The target is the transcription antitermination protein NusB from Alphaproteobacteria.

Target sequence: MLKAKKTKRPSSDNRSAARLLAVQALYQISLTQKKYEYVLKEFVAFRIEKRKVDVKLFKMILVGVSKDGKNIDKKISALIKDDWNMGRIEPVVLSILRSGIFELGEQKDSLKKVIINEYINIAHSFFNGKEPAFINAILDKVTKEKKA

Starting binder: MFEILNEIVEEVLSKPGTREELARRFLRKLREYEKKYGLDEFTKKEIKRVFEVLFDFDYEEFKKEVQ

All structures and binding effects described here are computed predictions, not measurements.

The first candidate makes two swaps in the binder, L13F and G17L. L13, on helix 1, rests against NusB's Q28 and T32 and has a backbone hydrogen bond with K34, while loop residue G17 grazes E42, F46 and R47. The pair comes out ahead in the prediction and becomes the baseline. F13 keeps the same partners and L17 stays peripheral, but binder V9 now reaches T32, and binder D56 gains NusB's R9 and L20. Added hydrophobic bulk may seat the binder more snugly, though neither swap is tested alone.

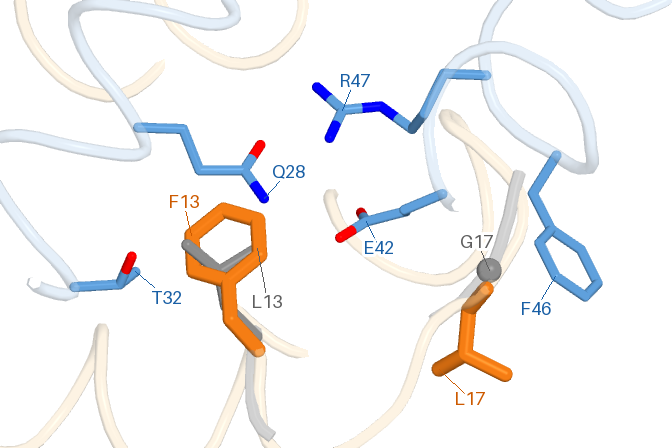
L13F and G17L near target Q28, T32 and F46, with old side chains gray, new ones orange and target residues blue. In every panel, a dashed line is a polar contact in that particular model; the description keeps to bonds found in a majority of the models.

Next come L5K on helix 1 and V50I on helix 3. Both original residues brush NusB's L31, and V50 also skims Y27. This candidate lands far behind in the prediction. K5 finds no lasting partner, I50 only grazes Y27, and the binder's D56–D58 loop loses backbone hydrogen bonds to NusB's K6, K8 and R9. A charge near greasy L31, or crowding at position 50, could be shifting the binder.

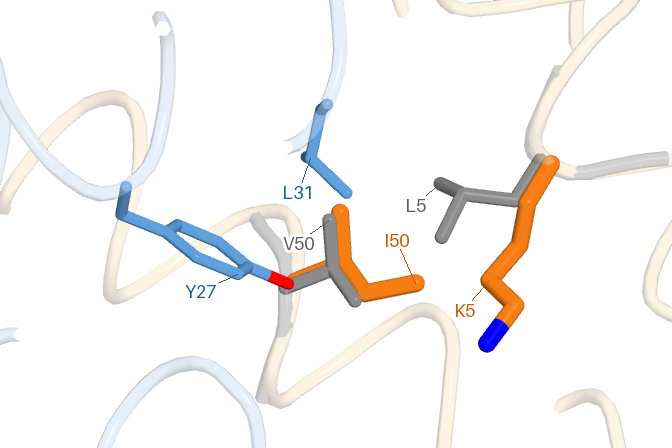
V50I and L5K beside target Y27 and L31.

L5E revisits the leucine near NusB's L31, together with E61S on helix 4, where the glutamate forms a salt bridge with NusB's K6. The prediction puts this pair behind. Neither new residue holds a contact, and binder D56 lets go of R9 and L20. The lost salt bridge may matter, and position 5 may prefer a hydrophobe to either charge.

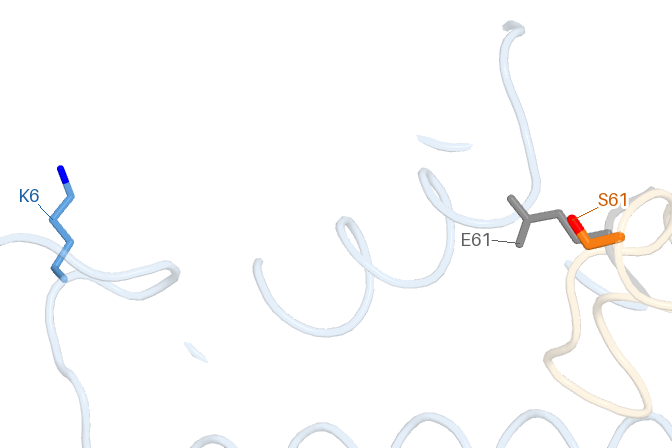
E61S beside target K6.

S14F and D56Q both fall in binder loops. S14 lightly touches NusB's K34 and Y38, while D56 hydrogen-bonds to the backbone of K8 and R9 and leans on L20. The candidate comes out far behind, with no reliable predicted placement on the target. Glutamine may be too long for that backbone pairing, or phenylalanine may disturb its own loop.

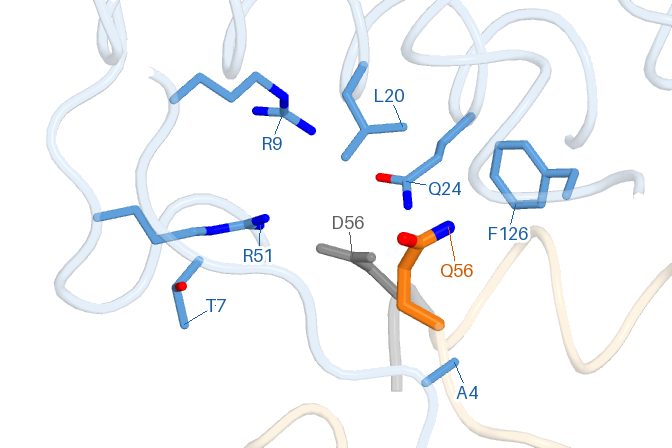
D56Q among target residues including T7, R9, L20 and Q24.

P16F and T18N alter the loop after helix 1, where P16 sits against NusB's E42 and F46, and T18 skims F46, R47 and E49. They come out behind in the prediction. F16 adds contacts with Y38 and K41, N18 stays marginal, and binder D56 loses L20. Touching more of the target is not enough here, perhaps because proline's rigid ring helps shape the loop.

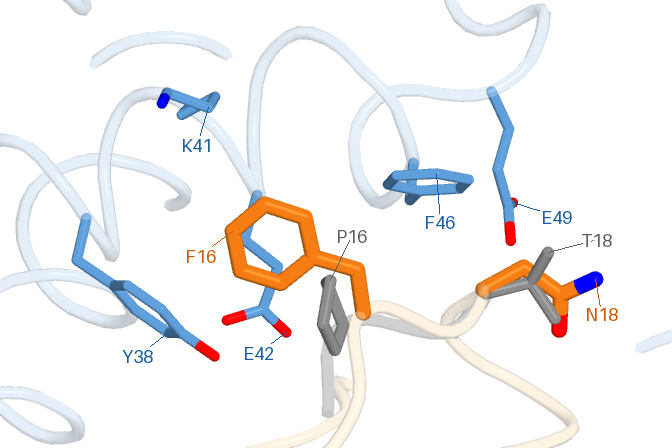
P16F and T18N near target Y38, K41, E42, F46 and E49.

The next swaps are F13Y, at the ring lying on NusB's Q28 and T32, and L22M, at a helix 2 leucine resting on R47. The prediction leaves them far behind, and the binder has no trustworthy pose. Tyrosine's hydroxyl may lack room or a partner, or flexible methionine may brace the site less well than leucine.

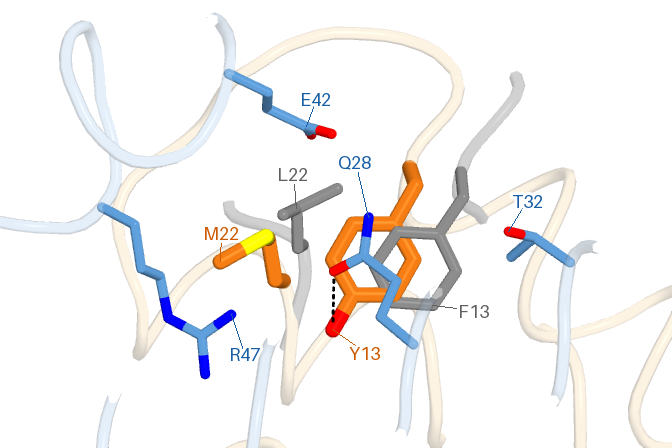
F13Y and L22M near target Q28, T32, E42 and R47.

E52K reverses a helix 3 charge that pairs with NusB's K8 and lies against F126. With it comes D58N, at a residue bonded backbone to backbone with NusB's K6. The candidate comes out about level in the prediction, and the baseline stays. K52 keeps F126 but loses K8, N58 disengages, and binder D56 drops backbone bonds to K8 and R9. Binder R49 picks up F126, which might compensate, but the contacts leave the tie largely unexplained.

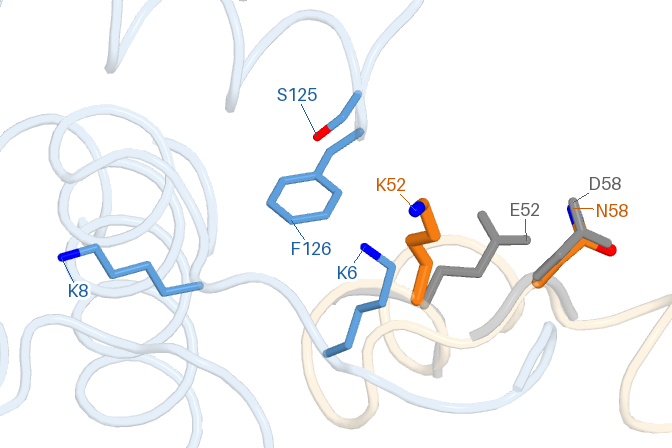
E52K and D58N near target K6, K8, S125 and F126.

P16N replaces the proline on NusB's E42 and F46, while V66I changes a helix 4 residue with no regular target contact. This pair falls far behind in the prediction. N16 keeps F46 and hydrogen-bonds to Y38, and binder R19 gains a salt bridge with NusB's E49, but the binder's D56 loses L20 and its D58 loses K6. The new polar contacts may not make up for a looser loop.

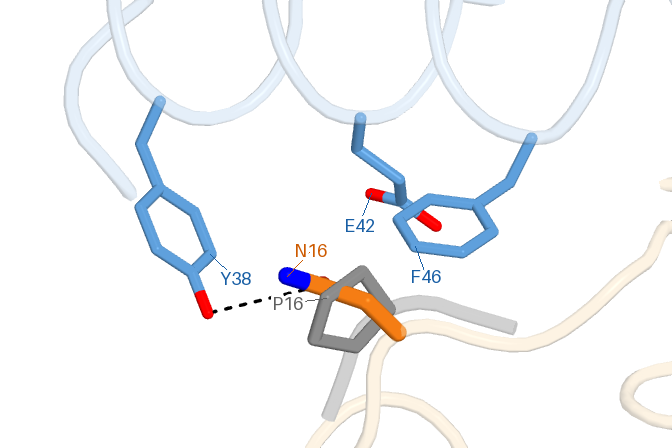
P16N beside target Y38, E42 and F46.

Now R49F is paired with D56N. Binder R49, on helix 3, lies against NusB's F127, and D56 holds the backbone of K8 and R9 while touching L20. The candidate comes out ahead in the prediction, and both swaps join the baseline. F49 spreads across NusB's E90, V92, F126 and F127, a mostly hydrophobic patch that plausibly suits a ring better than a charge. N56, about the size of aspartate, keeps hydrogen bonds to K8 and R9 and leans on R9 instead of L20. Binder F62 also gains NusB's K6, and binder R19 trades like-charged R51 for a salt bridge with NusB's E49. The two swaps share the credit.

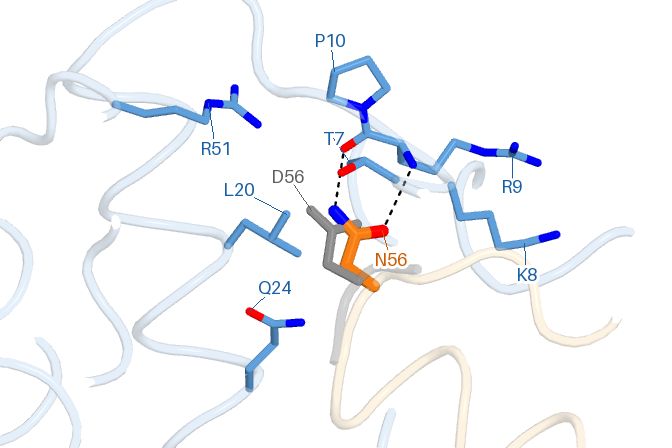
D56N among target residues including K8, R9, L20 and Q24.

V53F and F55Y enlarge two helix 3 residues. V53 nestles against NusB's Y27, V92 and F126, with a backbone hydrogen bond to Q24, while F55 grazes Q24 and R47. They finish far behind in the prediction, without a dependable pose. The space around V53 is probably too tight for a ring, though the added hydroxyl at 55 could also interfere.

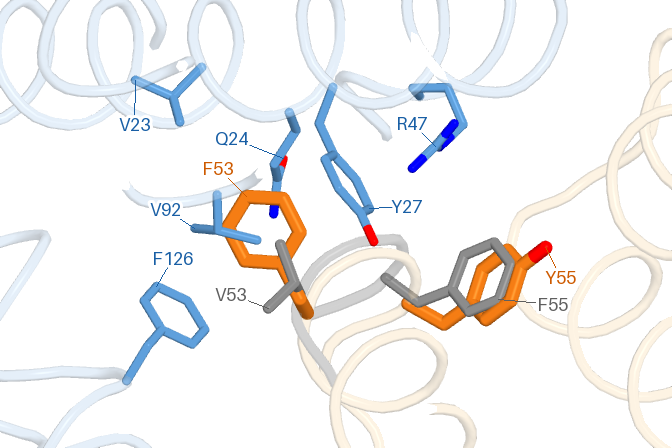
V53F and F55Y near target Q24, Y27, R47, V92 and F126.

P16T again replaces the proline on NusB's E42 and F46, this time with L54F. L54, on helix 3, fits against Y27, Q28 and L31, and its backbone hydrogen-bonds to R47. The prediction places the pair far behind and cannot settle on a bound position. A ring may overfill the leucine's site, and threonine may loosen the loop, as suspected for the other proline replacements.

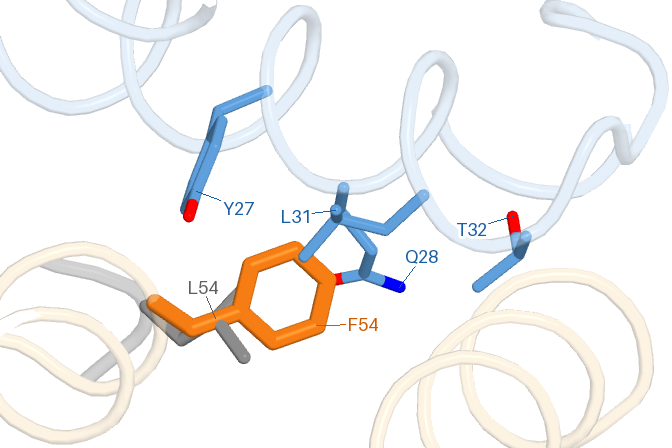
L54F beside target Y27, Q28, L31 and T32, with the variant laid onto the baseline's pose.

E3P changes a helix 1 residue with no stable target contact, and T18K changes one that skims NusB's F46 and R47. The result is roughly even in the prediction, so neither is kept. P3 stays clear of the target and K18 settles on F46. Binder L54 gains a backbone hydrogen bond to Q24, while binder R19 loses one to T7. These small changes may cancel.

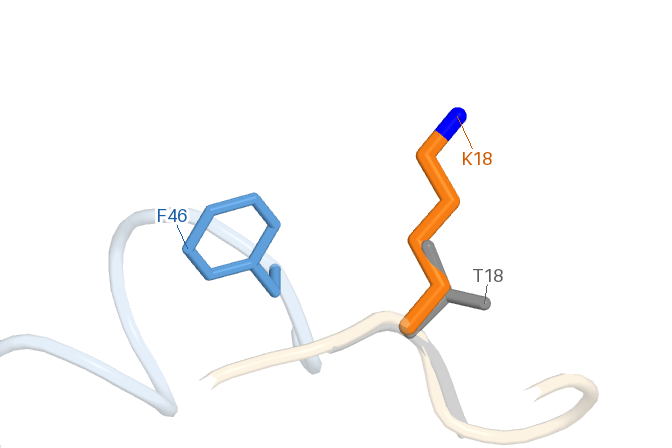
T18K beside target F46.

T18K returns, at the edge of NusB's F46 and R47, now with L39F, a loop swap away from the interface. This candidate comes out behind in the prediction. K18 only brushes F46 and E49, F39 remains off the target, and binder D58 gains a salt bridge with K8. The contacts do not explain the drop, though F39 might disturb the binder's own fold.

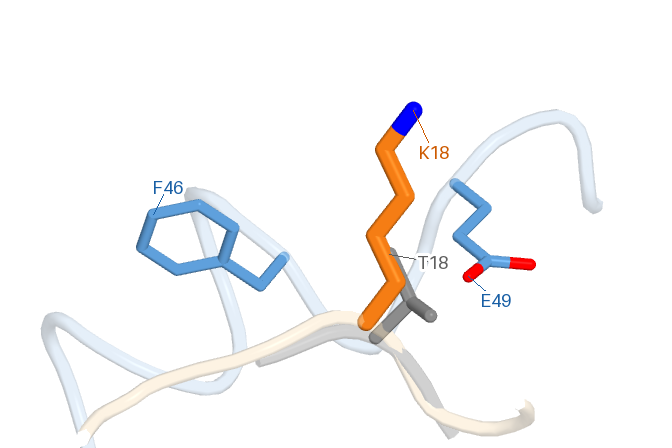
T18K near target F46 and E49.

Another candidate couples the same T18K with N6L, at a helix 1 asparagine that makes no consistent contact. It comes out about level with the baseline in the prediction and is not adopted. Binder L6 grazes NusB's L31 and K18 stays marginal, while binder V9 loses T32 and binder R19 loses its salt bridge. Position 18 seems to offer little either way.

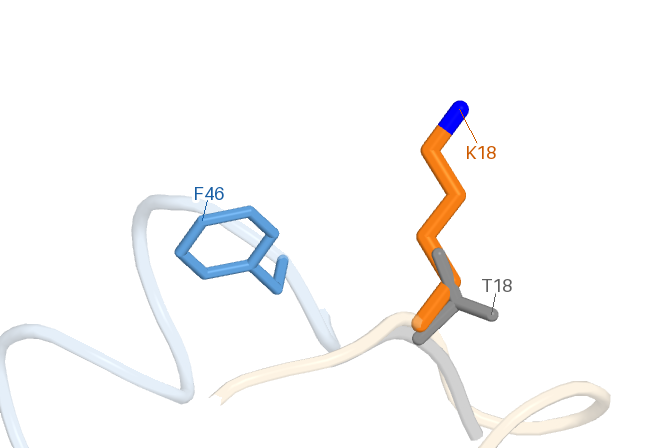
T18K next to target F46.

V9F enlarges a helix 1 valine that sits on NusB's L31 and T32, and L22R replaces the leucine against NusB's R47. Together they come out far behind in the prediction, with no credible docked structure. The ring may not fit, and one arginine facing another invites repulsion. Since methionine also accompanied a large drop, leucine's shape may matter at 22 as well.

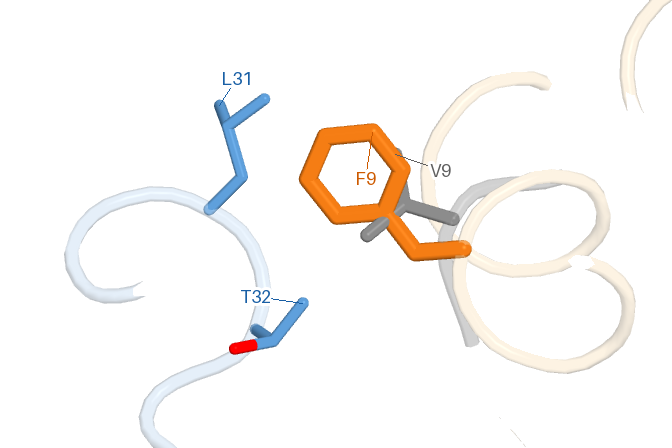
V9F beside target L31 and T32, with the variant overlaid on the baseline's pose.

M1Q changes the binder's first residue, which has no lasting contact, and L54V shortens the leucine on NusB's Y27, Q28 and L31. The prediction puts this candidate far behind, and its placement is uncertain. L54V is the likelier cause, given its location. Valine may leave a gap where phenylalanine would crowd.

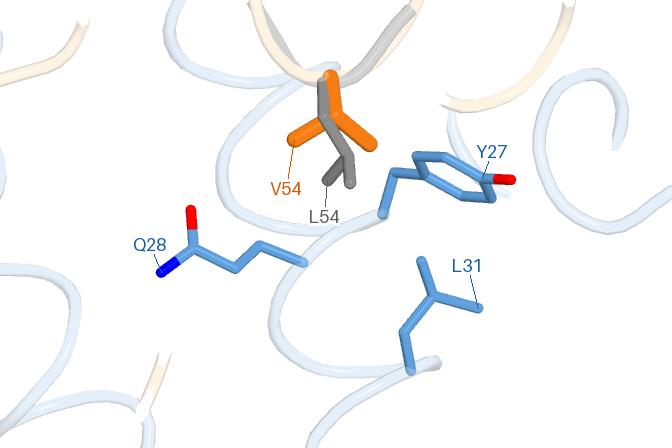
L54V beside target Y27, Q28 and L31, with the variant superimposed on the baseline's pose.

The best design carries L13F, G17L, R49F and D56N. It comes out far ahead of the start in the prediction, with a confidently modelled interface.

Final binder: MFEILNEIVEEVFSKPLTREELARRFLRKLREYEKKYGLDEFTKKEIKFVFEVLFNFDYEEFKKEVQ

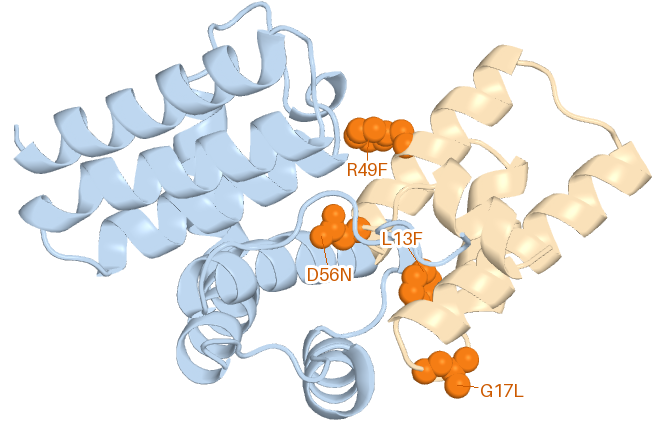
The whole final complex, with the target pale blue, the binder pale orange and side chains that differ from the start as orange spheres.

Against NusB, the predictions favor a closely fitted hydrophobic center, although paired swaps make each position's preference an inference. That means compact valines at binder positions 9 and 53 and leucine at 54, covering the target surface around Y27 and L31, with leucine at 22 against R47. Phenylalanine suits position 13, over Q28 and T32, and position 49, over V92, F126 and F127. In the loops, the favored design has proline at 16 against F46, leucine at 17, and a short polar residue at 56 along the backbone of NusB's K8 and R9.

Around the rim, binder E20, E52 and E65 meet the target's K6 and K8, and binder R19 meets its E49, though individual salt bridges appear dispensable. The predictions argue against rings at 9, 53 or 54, a smaller residue at 54, charges at 5 or 22, a longer side chain at 56, tyrosine at 13 or 55, and giving up the proline at 16.